# Designing a nanobody against a NarX-like N-terminal domain

The target is a NarX-like N-terminal domain-containing protein from Oceanospirillales.

Target sequence: MSFRWLVPFLLLFQGSLAWGVTQDDVYAMKRHVFHIVSAFHIITLEAGDQPAIDRLDEKLADAEALLETLEVKEDSVIAEDMQTLKAFWPRFKEHALANDIQDNGYTNAYAIVDINKRRDDMIELLDAIETKVLALYEEEPLRIRLLQLSVEMEQLTMAYLLLSTMVGGAEGIYTGDNNVESTDAMAAAFGQRLRTLIEQARDSDTIGNESLEKGPFSRLADHFRASCLIFR

Starting nanobody, numbered sequentially rather than by an antibody scheme: QVQLQESGGGLVQAGGSLRLSCAASGSISRKDIMGWYRQAPGKQREFVAISLDKGTGLAGSVKGRFTISRDNAKNTVYLQMNSLEPEDTAVYYCNVVKNKRRYWGQGTQVTVSA

In silico complex, binder last:
């Protein structure tokens, strides 16, 4: 999927409104947070292999690049939220870099608890921004639901990666409800939401589509459905 | 499920005032965001005002003329529109953002005559 057409359109629209943070930016930052935590767990799964560590550094750099582009006017309704998010980022990054498997031969349980807690703190801040940005900009509802599902897919991937780091009898290393039963429930709920989205996308395309081709939302929904079948 | 009902629209002469109301039915908390959009004929719907748990926001084009307020006990948001101009003619929509979903009212017509 190419985002070239969306980026120029969004930049033109945003230039008129004096806002620097879009819905796309918020969902991209949420995906970055989950990607970084997933990369942390992959370091554990690959026993501290240098390519896994380099991948984490790349994900942190990608997130920092986006975060640096996010500017808001001081009188913006999200200015305080953005300031808090940017001020918190170094603490999240510190804990994302704290996988000590190279030193100890295993990842410390407190390091896992710490990054999970900092992840939750980041997501809480981003949730507040998301809600305000959703109220400030009107976007196509199906597009927004697809973006929201893209974040949920990354969260689900991260949850199964954490479970994969647990050896039999090591299930005491978790935070909150992160276990097989709760993760499987999350996957089922995701599947139900994806099926609902596919139905809505097909209905939307029928109202305004050409008879020979599926509309853009049906194609995107089908892509997500195919991707999610791999995870079951 | 959120249902929204706008009221208070109508015809007014330039320089006049109107007060719009939007009552929400269903489960609404103080942290849910309520606001107003408007759509002039042939144009895209545009942001007008937003009411947060703490604070408000206004579009630049209405700053100093419009005021948004909220009565959480009644789940109702108000838009006080003063010094109305013909360019303010539009259908005004109430909206709520709850659980990352946006809900719209059916709209109320505001017409400002010269």
């Amino acid at each position: 999927m190419s985002f070239r057409w969306l980026v120029p359109f969004l930049l033109l629209f945003q230039g008129s409104l004096a806002w620097g943070v879009t819905q796309d930016d918020v969902y991209a930052m949420k995906r970055h947070v989950f990607h970084i935590v997933s990369a942390f767990h992959i370091i554990t799964l690959e026993a501290g292999d240098q390519p896994a560590i380099d991948r984490l550094d790349e994900k942190l750099a990608d997130a920092e690049a986006l975060l640096e582009t996010l500017e808001v006017k001081e009188d913006s309704v999200i200015a305080e939220d953005m300031q808090t998010l940017k001020a918190f980022w170094p603490r999240f990054k510190e804990h994302a870099l704290a996988n000590d498997i190279q030193d100890n031969g295993y990842t410390n349980a407190y390091a896992i608890v710490d990054i999970n807690k900092r992840r939750d703190d980041m997501i809480e801040l981003l949730d507040a921004i998301e809600t305000k940005v959703l109220a400030l900009y009107e976007e196509e509802p199906l597009r927004i639901r697809l973006l929201q599902l893209s974040v949920e897919m990354e969260q689900l991937t991260m949850a199964y990666l954490l479970l994969s780091t647990m050896v039999g009898g090591a299930e005491g290393i978790y935070t909150g409800d992160n276990n097989v039963e709760s993760t499987d429930a999350m996957a089922a709920a995701f599947g139900q939401r994806l099926r609902t989205l596919i139905e809505q996308a097909r209905d939307s395309d029928t109202i305004g589509n050409e008879s020979l081709e599926k509309g853009p939302f049906s194609r995107l929904a089908d892509h997500f459905r195919a991707s999610c079948l791999i995870f079951r | 499920q959120v249902q929204l009902q706008e009221s208070g629209g109508g015809l007014v002469q330039a320089g006049g005032s109107l007060r719009l109301s939007c009552a929400a039915s269903g489960s609404i908390s103080r942290k849910d965001i309520m606001g107003w959009y408007r759509q002039a004929p042939g144009k895209q719907r545009e942001f007008v005002a937003i009411s947060l748990d703490k604070g408000t926001g206004l579009a630049g084009s209405v700053k100093g003329r419009f005021t948004i307020s909220r009565d959480n006990a009644k789940n109702t948001v108000y838009l006080q529109m003063n010094s109305l101009e013909p360019e303010d003619t539009a259908v005004y929509y109430c909206n709520v953002v709850k659980n990352k979903r946006r809900y719209w009212g059916q709209g109320t017509q505001v017409t400002v005559s010269a």

Every structure and outcome described here is a computational prediction, not a measurement.

## 1. I50S, N95R and R102K

I50S in CDR2, with N95R and R102K in CDR3, gives a large predicted loss and no reliable pose. In the starting nanobody, I50 packs against target A135 and L136, N95 grazes A135, and R102 hydrogen-bonds to the backbone of L134 and Y137. Serine probably gives up nonpolar contact, and R95 may crowd a charge against the helix, but the effects cannot be separated. The start remains the working design.

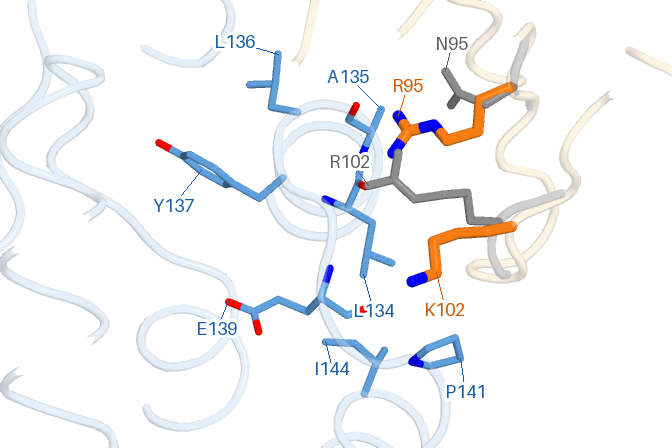
R102K and N95R near target L134 through Y137, overlaid on the starting pose, with old side chains gray, new ones orange and target residues blue. Here and below, any dashes link polar atoms that lie close in one sampled model; the text follows the consensus of the predictions, so the two can differ.

## 2. I33V, I50L and G57Y

With I33V in CDR1 and I50L and G57Y in CDR2, the variant comes out ahead in the prediction. V33 keeps isoleucine's contacts with target T131 and A135 but not K132, and L50 still covers A135 and L136. Y57 packs against target V77, which glycine hardly reached, while framework K63 loses its salt bridge to target D75. The added nonpolar contact may help, though no single mutation can take the credit. All three enter the working design.

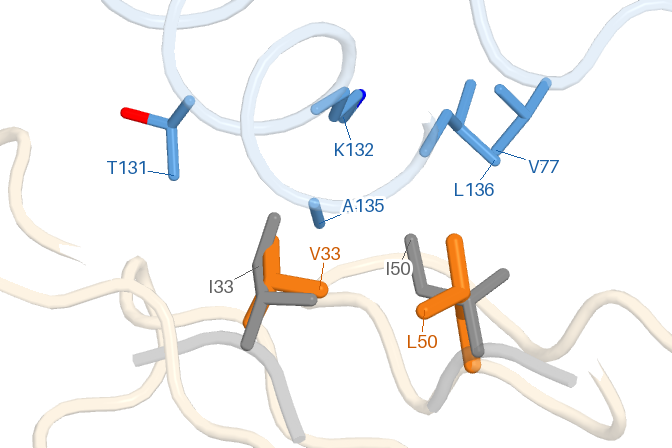
I33V and I50L with target V77, T131, K132, A135 and L136.

## 3. L50K, V97I and K100I

The predicted effect of L50K, combined with V97I and K100I in CDR3, is strongly negative. No dependable pose emerges. Lysine puts a charge where L50 meets nonpolar target A135 and L136, and isoleucine enlarges V97 against T131, L134 and A135. K100I removes the charge that paired with target D127 and E130. Any of these could be costly, and none is kept.

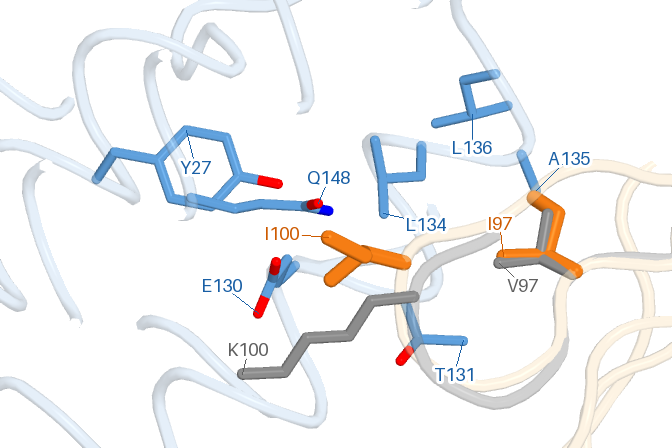
K100I and V97I near target E130, T131, L134, A135 and Q148, overlaid on the working design's pose.

## 4. L52I, Y57M and R102D

L52I and Y57M in CDR2, together with R102D, fall far behind in the prediction, leaving the pose uncertain. In the working design, L52 touches target V77 and K132, and Y57 rests on V77. R102 bonds to the backbone of L134, A135 and Y137, where a helix ends. Carbonyl oxygens at such an end suit a positive hydrogen-bond donor, so aspartate is a plausible, though unproven, culprit. The working design stands.

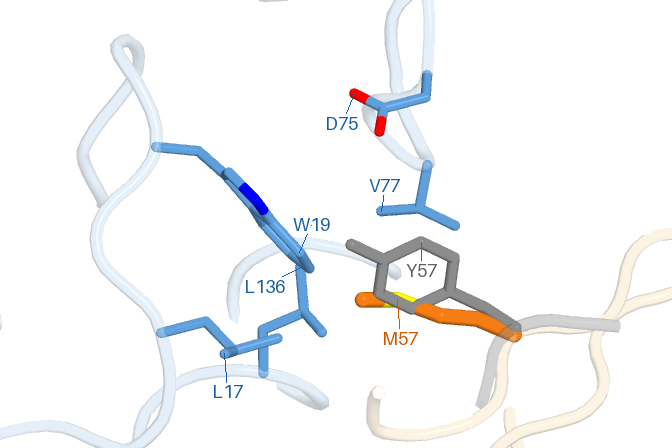
Y57M near target W19, D75, V77 and L136, overlaid on the working design's pose.

## 5. L52A

L52A alone brings a large predicted gain. Alanine keeps the contact with target K132 and gives up V77, which binder L50 now reaches. Y57 adds packing on target L136 and K63 recovers its salt bridge to D75, although R102 stops packing on A135. My reading is that leucine was too bulky here, and trimming it lets the rest of CDR2 settle against the target. A52 is carried forward.

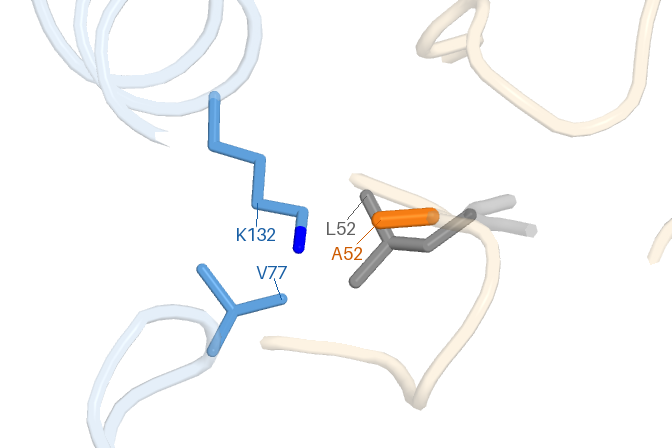
L52A beside target V77 and K132.

## 6. L50Y, V97L and R102G

Combining L50Y, V97L and R102G sets the prediction far back, with no trustworthy pose. L50 sits among target V77, A135 and L136, and V97 against T131, L134 and A135, so larger side chains may crowd both sites. Glycine also removes the side chain with which R102 reaches the backbone of L134 and Y137 and lies against E138. The mutations are dropped without a clear culprit.

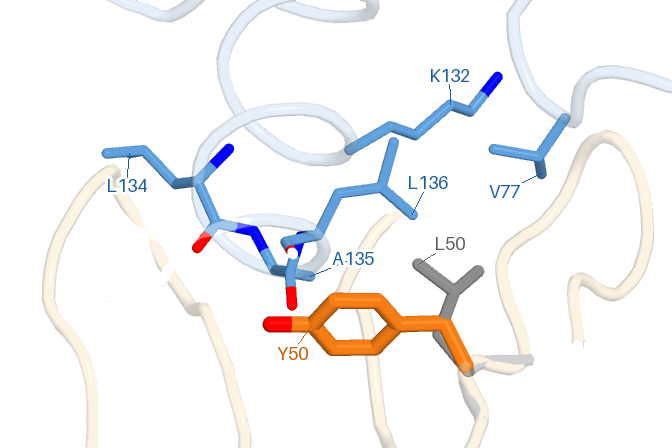
L50Y near target V77, K132, A135 and L136, overlaid on the working design's pose.

## 7. L50Q

For L50Q, the predicted effect is sharply negative. Leucine packs against target V77, A135 and L136, whereas glutamine only brushes these and K132. Binder Y57 also loses its packing on V77, and R102 on E138. Since glutamine is similar in size, the likely problem is polarity: an amide is a poor partner for this hydrophobic patch. L50 stays.

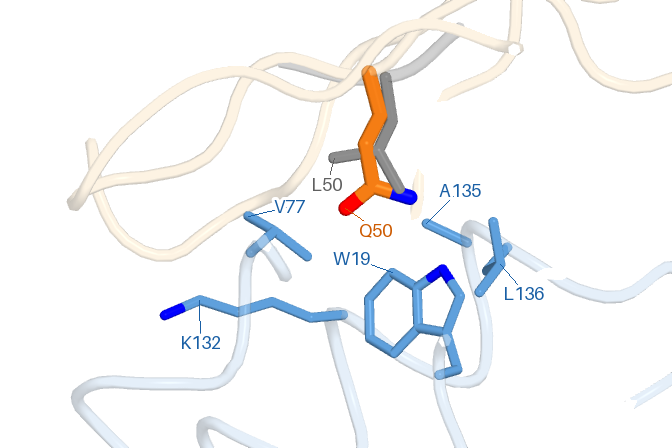
L50Q with target W19, V77, K132, A135 and L136.

## 8. D53H

The CDR2 mutation D53H comes out behind in the prediction. D53 forms a salt bridge with target K132, while histidine finds no stable contact. Losing the negative charge opposite that lysine is the simplest explanation, and the working design keeps its aspartate.

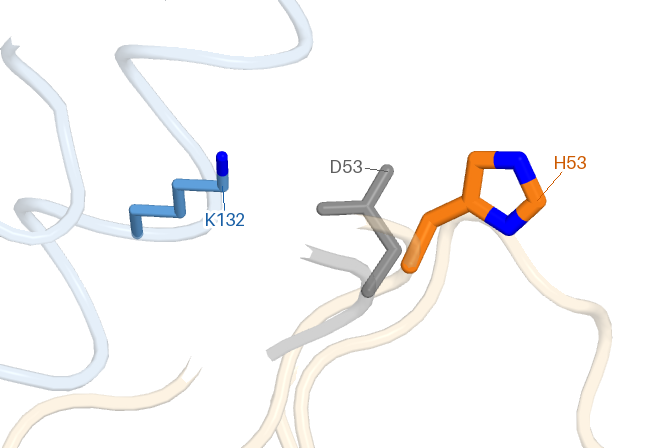
D53H and target K132.

## 9. Y57Q

Y57Q yields a predicted gain. Glutamine preserves tyrosine's packing on target V77 and L136, adds W19, and hydrogen-bonds to the V77 backbone. Framework F47 now packs on W19 too. The amide presumably suits this spot because the target loop offers a backbone partner, while the slimmer side chain may leave room for the tryptophan. Q57 joins the working design.

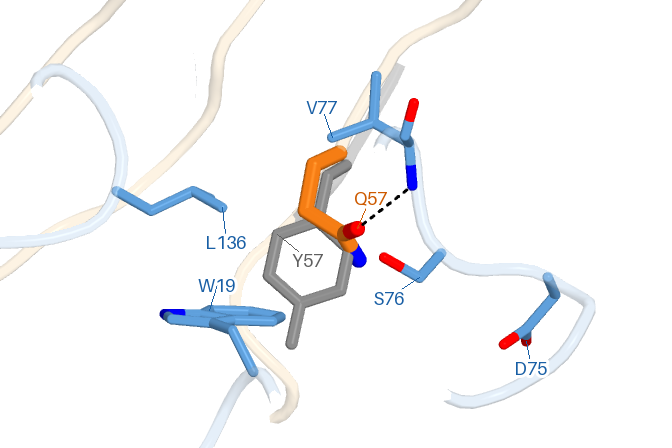
Y57Q with target W19, D75, S76, V77 and L136.

## 10. A59V

With A59V in CDR2, the prediction is essentially unchanged. Alanine and valine both only skim target W19, so the extra methyl groups apparently find little to do. Binder R101 is no longer close to the like-charged target R145, but no net benefit follows. A59 is retained.

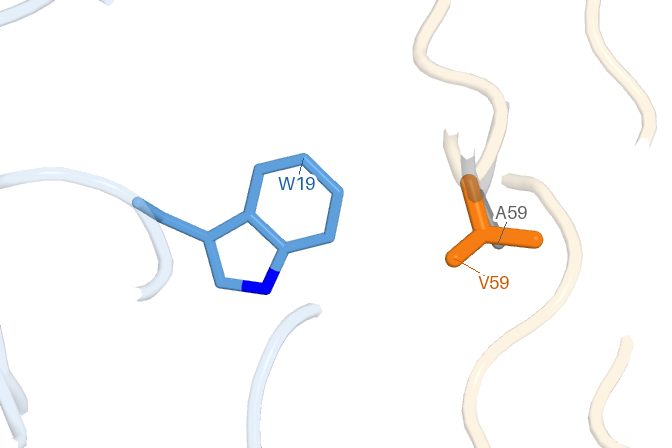
A59V near target W19.

## 11. L50F, V97L and K100R

A large predicted loss follows from L50F, V97L and K100R together. F50 keeps leucine's partners and adds target K132, while L97 holds L134 and A135 but loses T131. R100 retains the D127 salt bridge and adds one to E130, but loses the backbone hydrogen bond with Q148. Elsewhere, binder V33 stops packing on T131 and K132, and framework Y37 loses its bond to the L136 backbone. The bulkier residues may be pushing the helix away, though none is tested alone. The working design is unchanged.

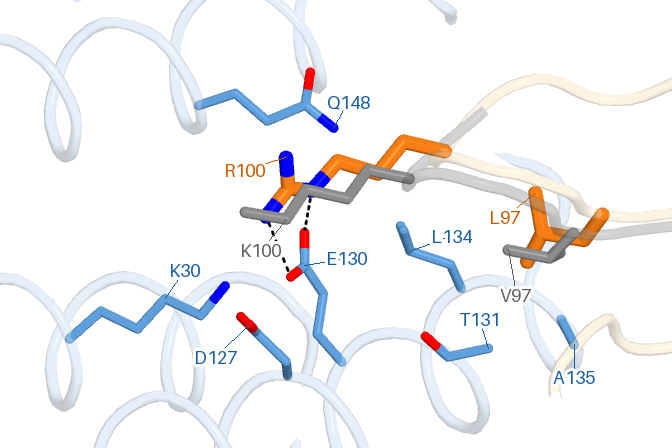
K100R and V97L with target K30, D127, E130, T131, L134, A135 and Q148.

## 12. V97S

The predicted effect of V97S is negative. Valine packs on target T131, L134 and A135, whereas serine barely reaches T131 and A135. Binder Y37 picks up target Y137, R102 and W104 pick up E139, and W104 leaves E138. These rearrangements apparently do not repay the lost nonpolar packing on the helix, so V97 stays.

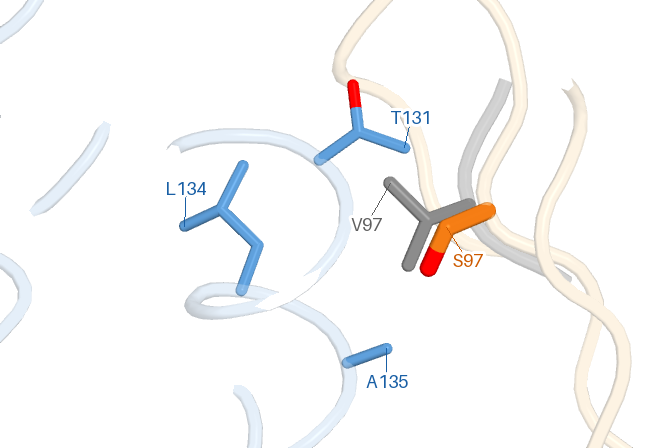
V97S against target T131, L134 and A135.

## 13. T56L

T56L in CDR2 leaves the prediction about level. Threonine makes only glancing contact with target V77, and leucine does no more. Added hydrophobicity seems to offer little where the side chain does not engage the target, and T56 is kept.

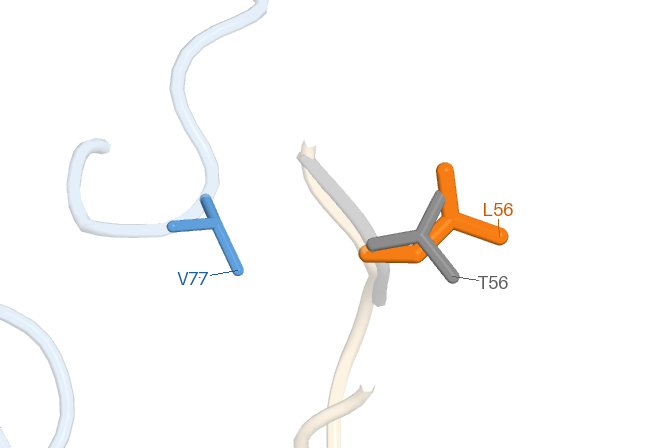
T56L near target V77.

## 14. L50I, K54G and R102D

The variant carrying L50I, R102D and the CDR2 mutation K54G lands far behind in the prediction, without a credible pose. L50 packs on target V77, A135 and L136, while K54 only grazes V77 and E80. Isoleucine was compatible with a defined pose in the starting nanobody, so I suspect D102 more: it cannot donate arginine's hydrogen bonds and sits near acidic target E138. Variant 4 shares it, but neither variant isolates it. Nothing is carried forward.

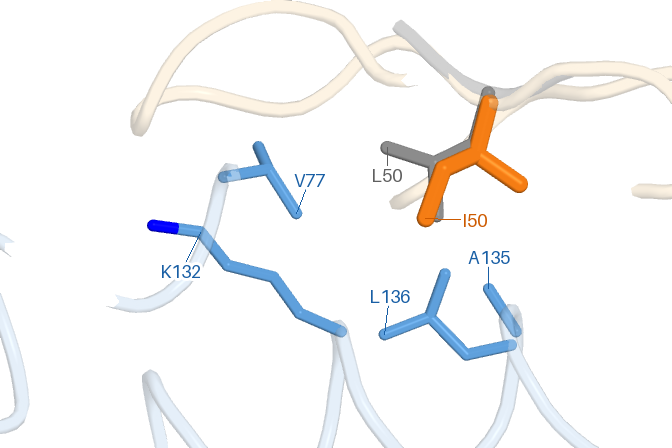
L50I near target V77, K132, A135 and L136, overlaid on the working design's pose.

## 15. R102K

R102K alone makes no appreciable difference to the prediction. Lysine keeps the hydrogen bonds to the backbone of target L134 and Y137, and packs on L134 instead of E138. Binder Y37 loses its bond to the E138 backbone. Either positive donor seems adequate, which suggests that I50S or N95R drove the loss in variant 1, albeit in a different background. R102 stays.

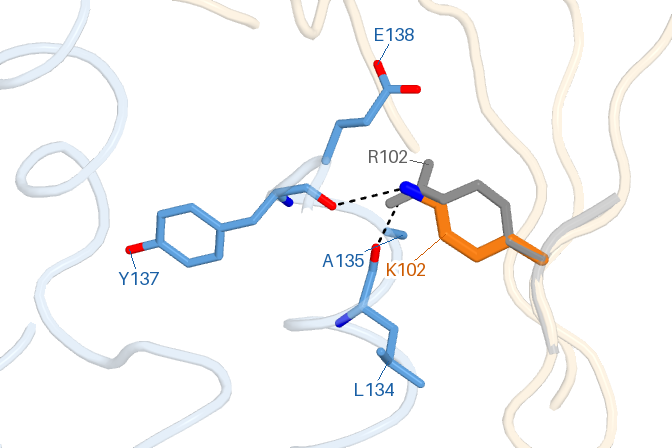
R102K with target L134, A135, Y137 and E138.

## What this target wants from a binder

The best design is variant 9, which carries I33V, I50L, L52A and G57Q relative to the start. It comes out far ahead of the start in the prediction, with a confidently modelled interface.

Final sequence: QVQLQESGGGLVQAGGSLRLSCAASGSISRKDVMGWYRQAPGKQREFVALSADKGTQLAGSVKGRFTISRDNAKNTVYLQMNSLEPEDTAVYYCNVVKNKRRYWGQGTQVTVSA

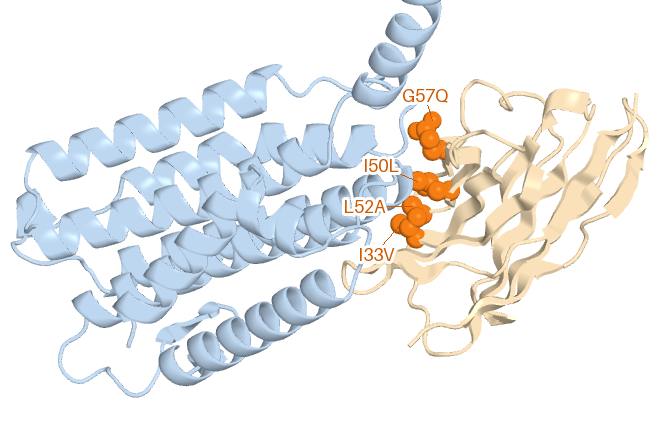
The final complex, with the target pale blue, the binder pale orange and side chains that differ from the start as orange spheres.

The predictions favor modestly sized nonpolar side chains against the target helix from T131 to L136 and the neighboring V77. Binder V33, L50 and V97 provide these, with a small alanine at 52 and framework F47 against target W19 and L136. At 57, glutamine is preferred to tyrosine, combining packing with a hydrogen bond to the V77 backbone.

Around this core, the models favor hydrogen-bond donors facing the target backbone from L134 to E138: binder Y37, and arginine or lysine at 102. An acid at 53 suits target K132. Binder R45, K63 and K100 pair with target E138, D75 and D127 respectively, though their contributions are not tested individually.

The predictions argue against polar replacements at 50 and 97, leucine's bulk at 52, and loss of the charge at 53. Aromatics at 50, larger residues at 97, and aspartate or glycine at 102 also look risky, but appear only in combinations. Larger hydrophobic side chains at the peripheral positions 56 and 59 bring no predicted benefit.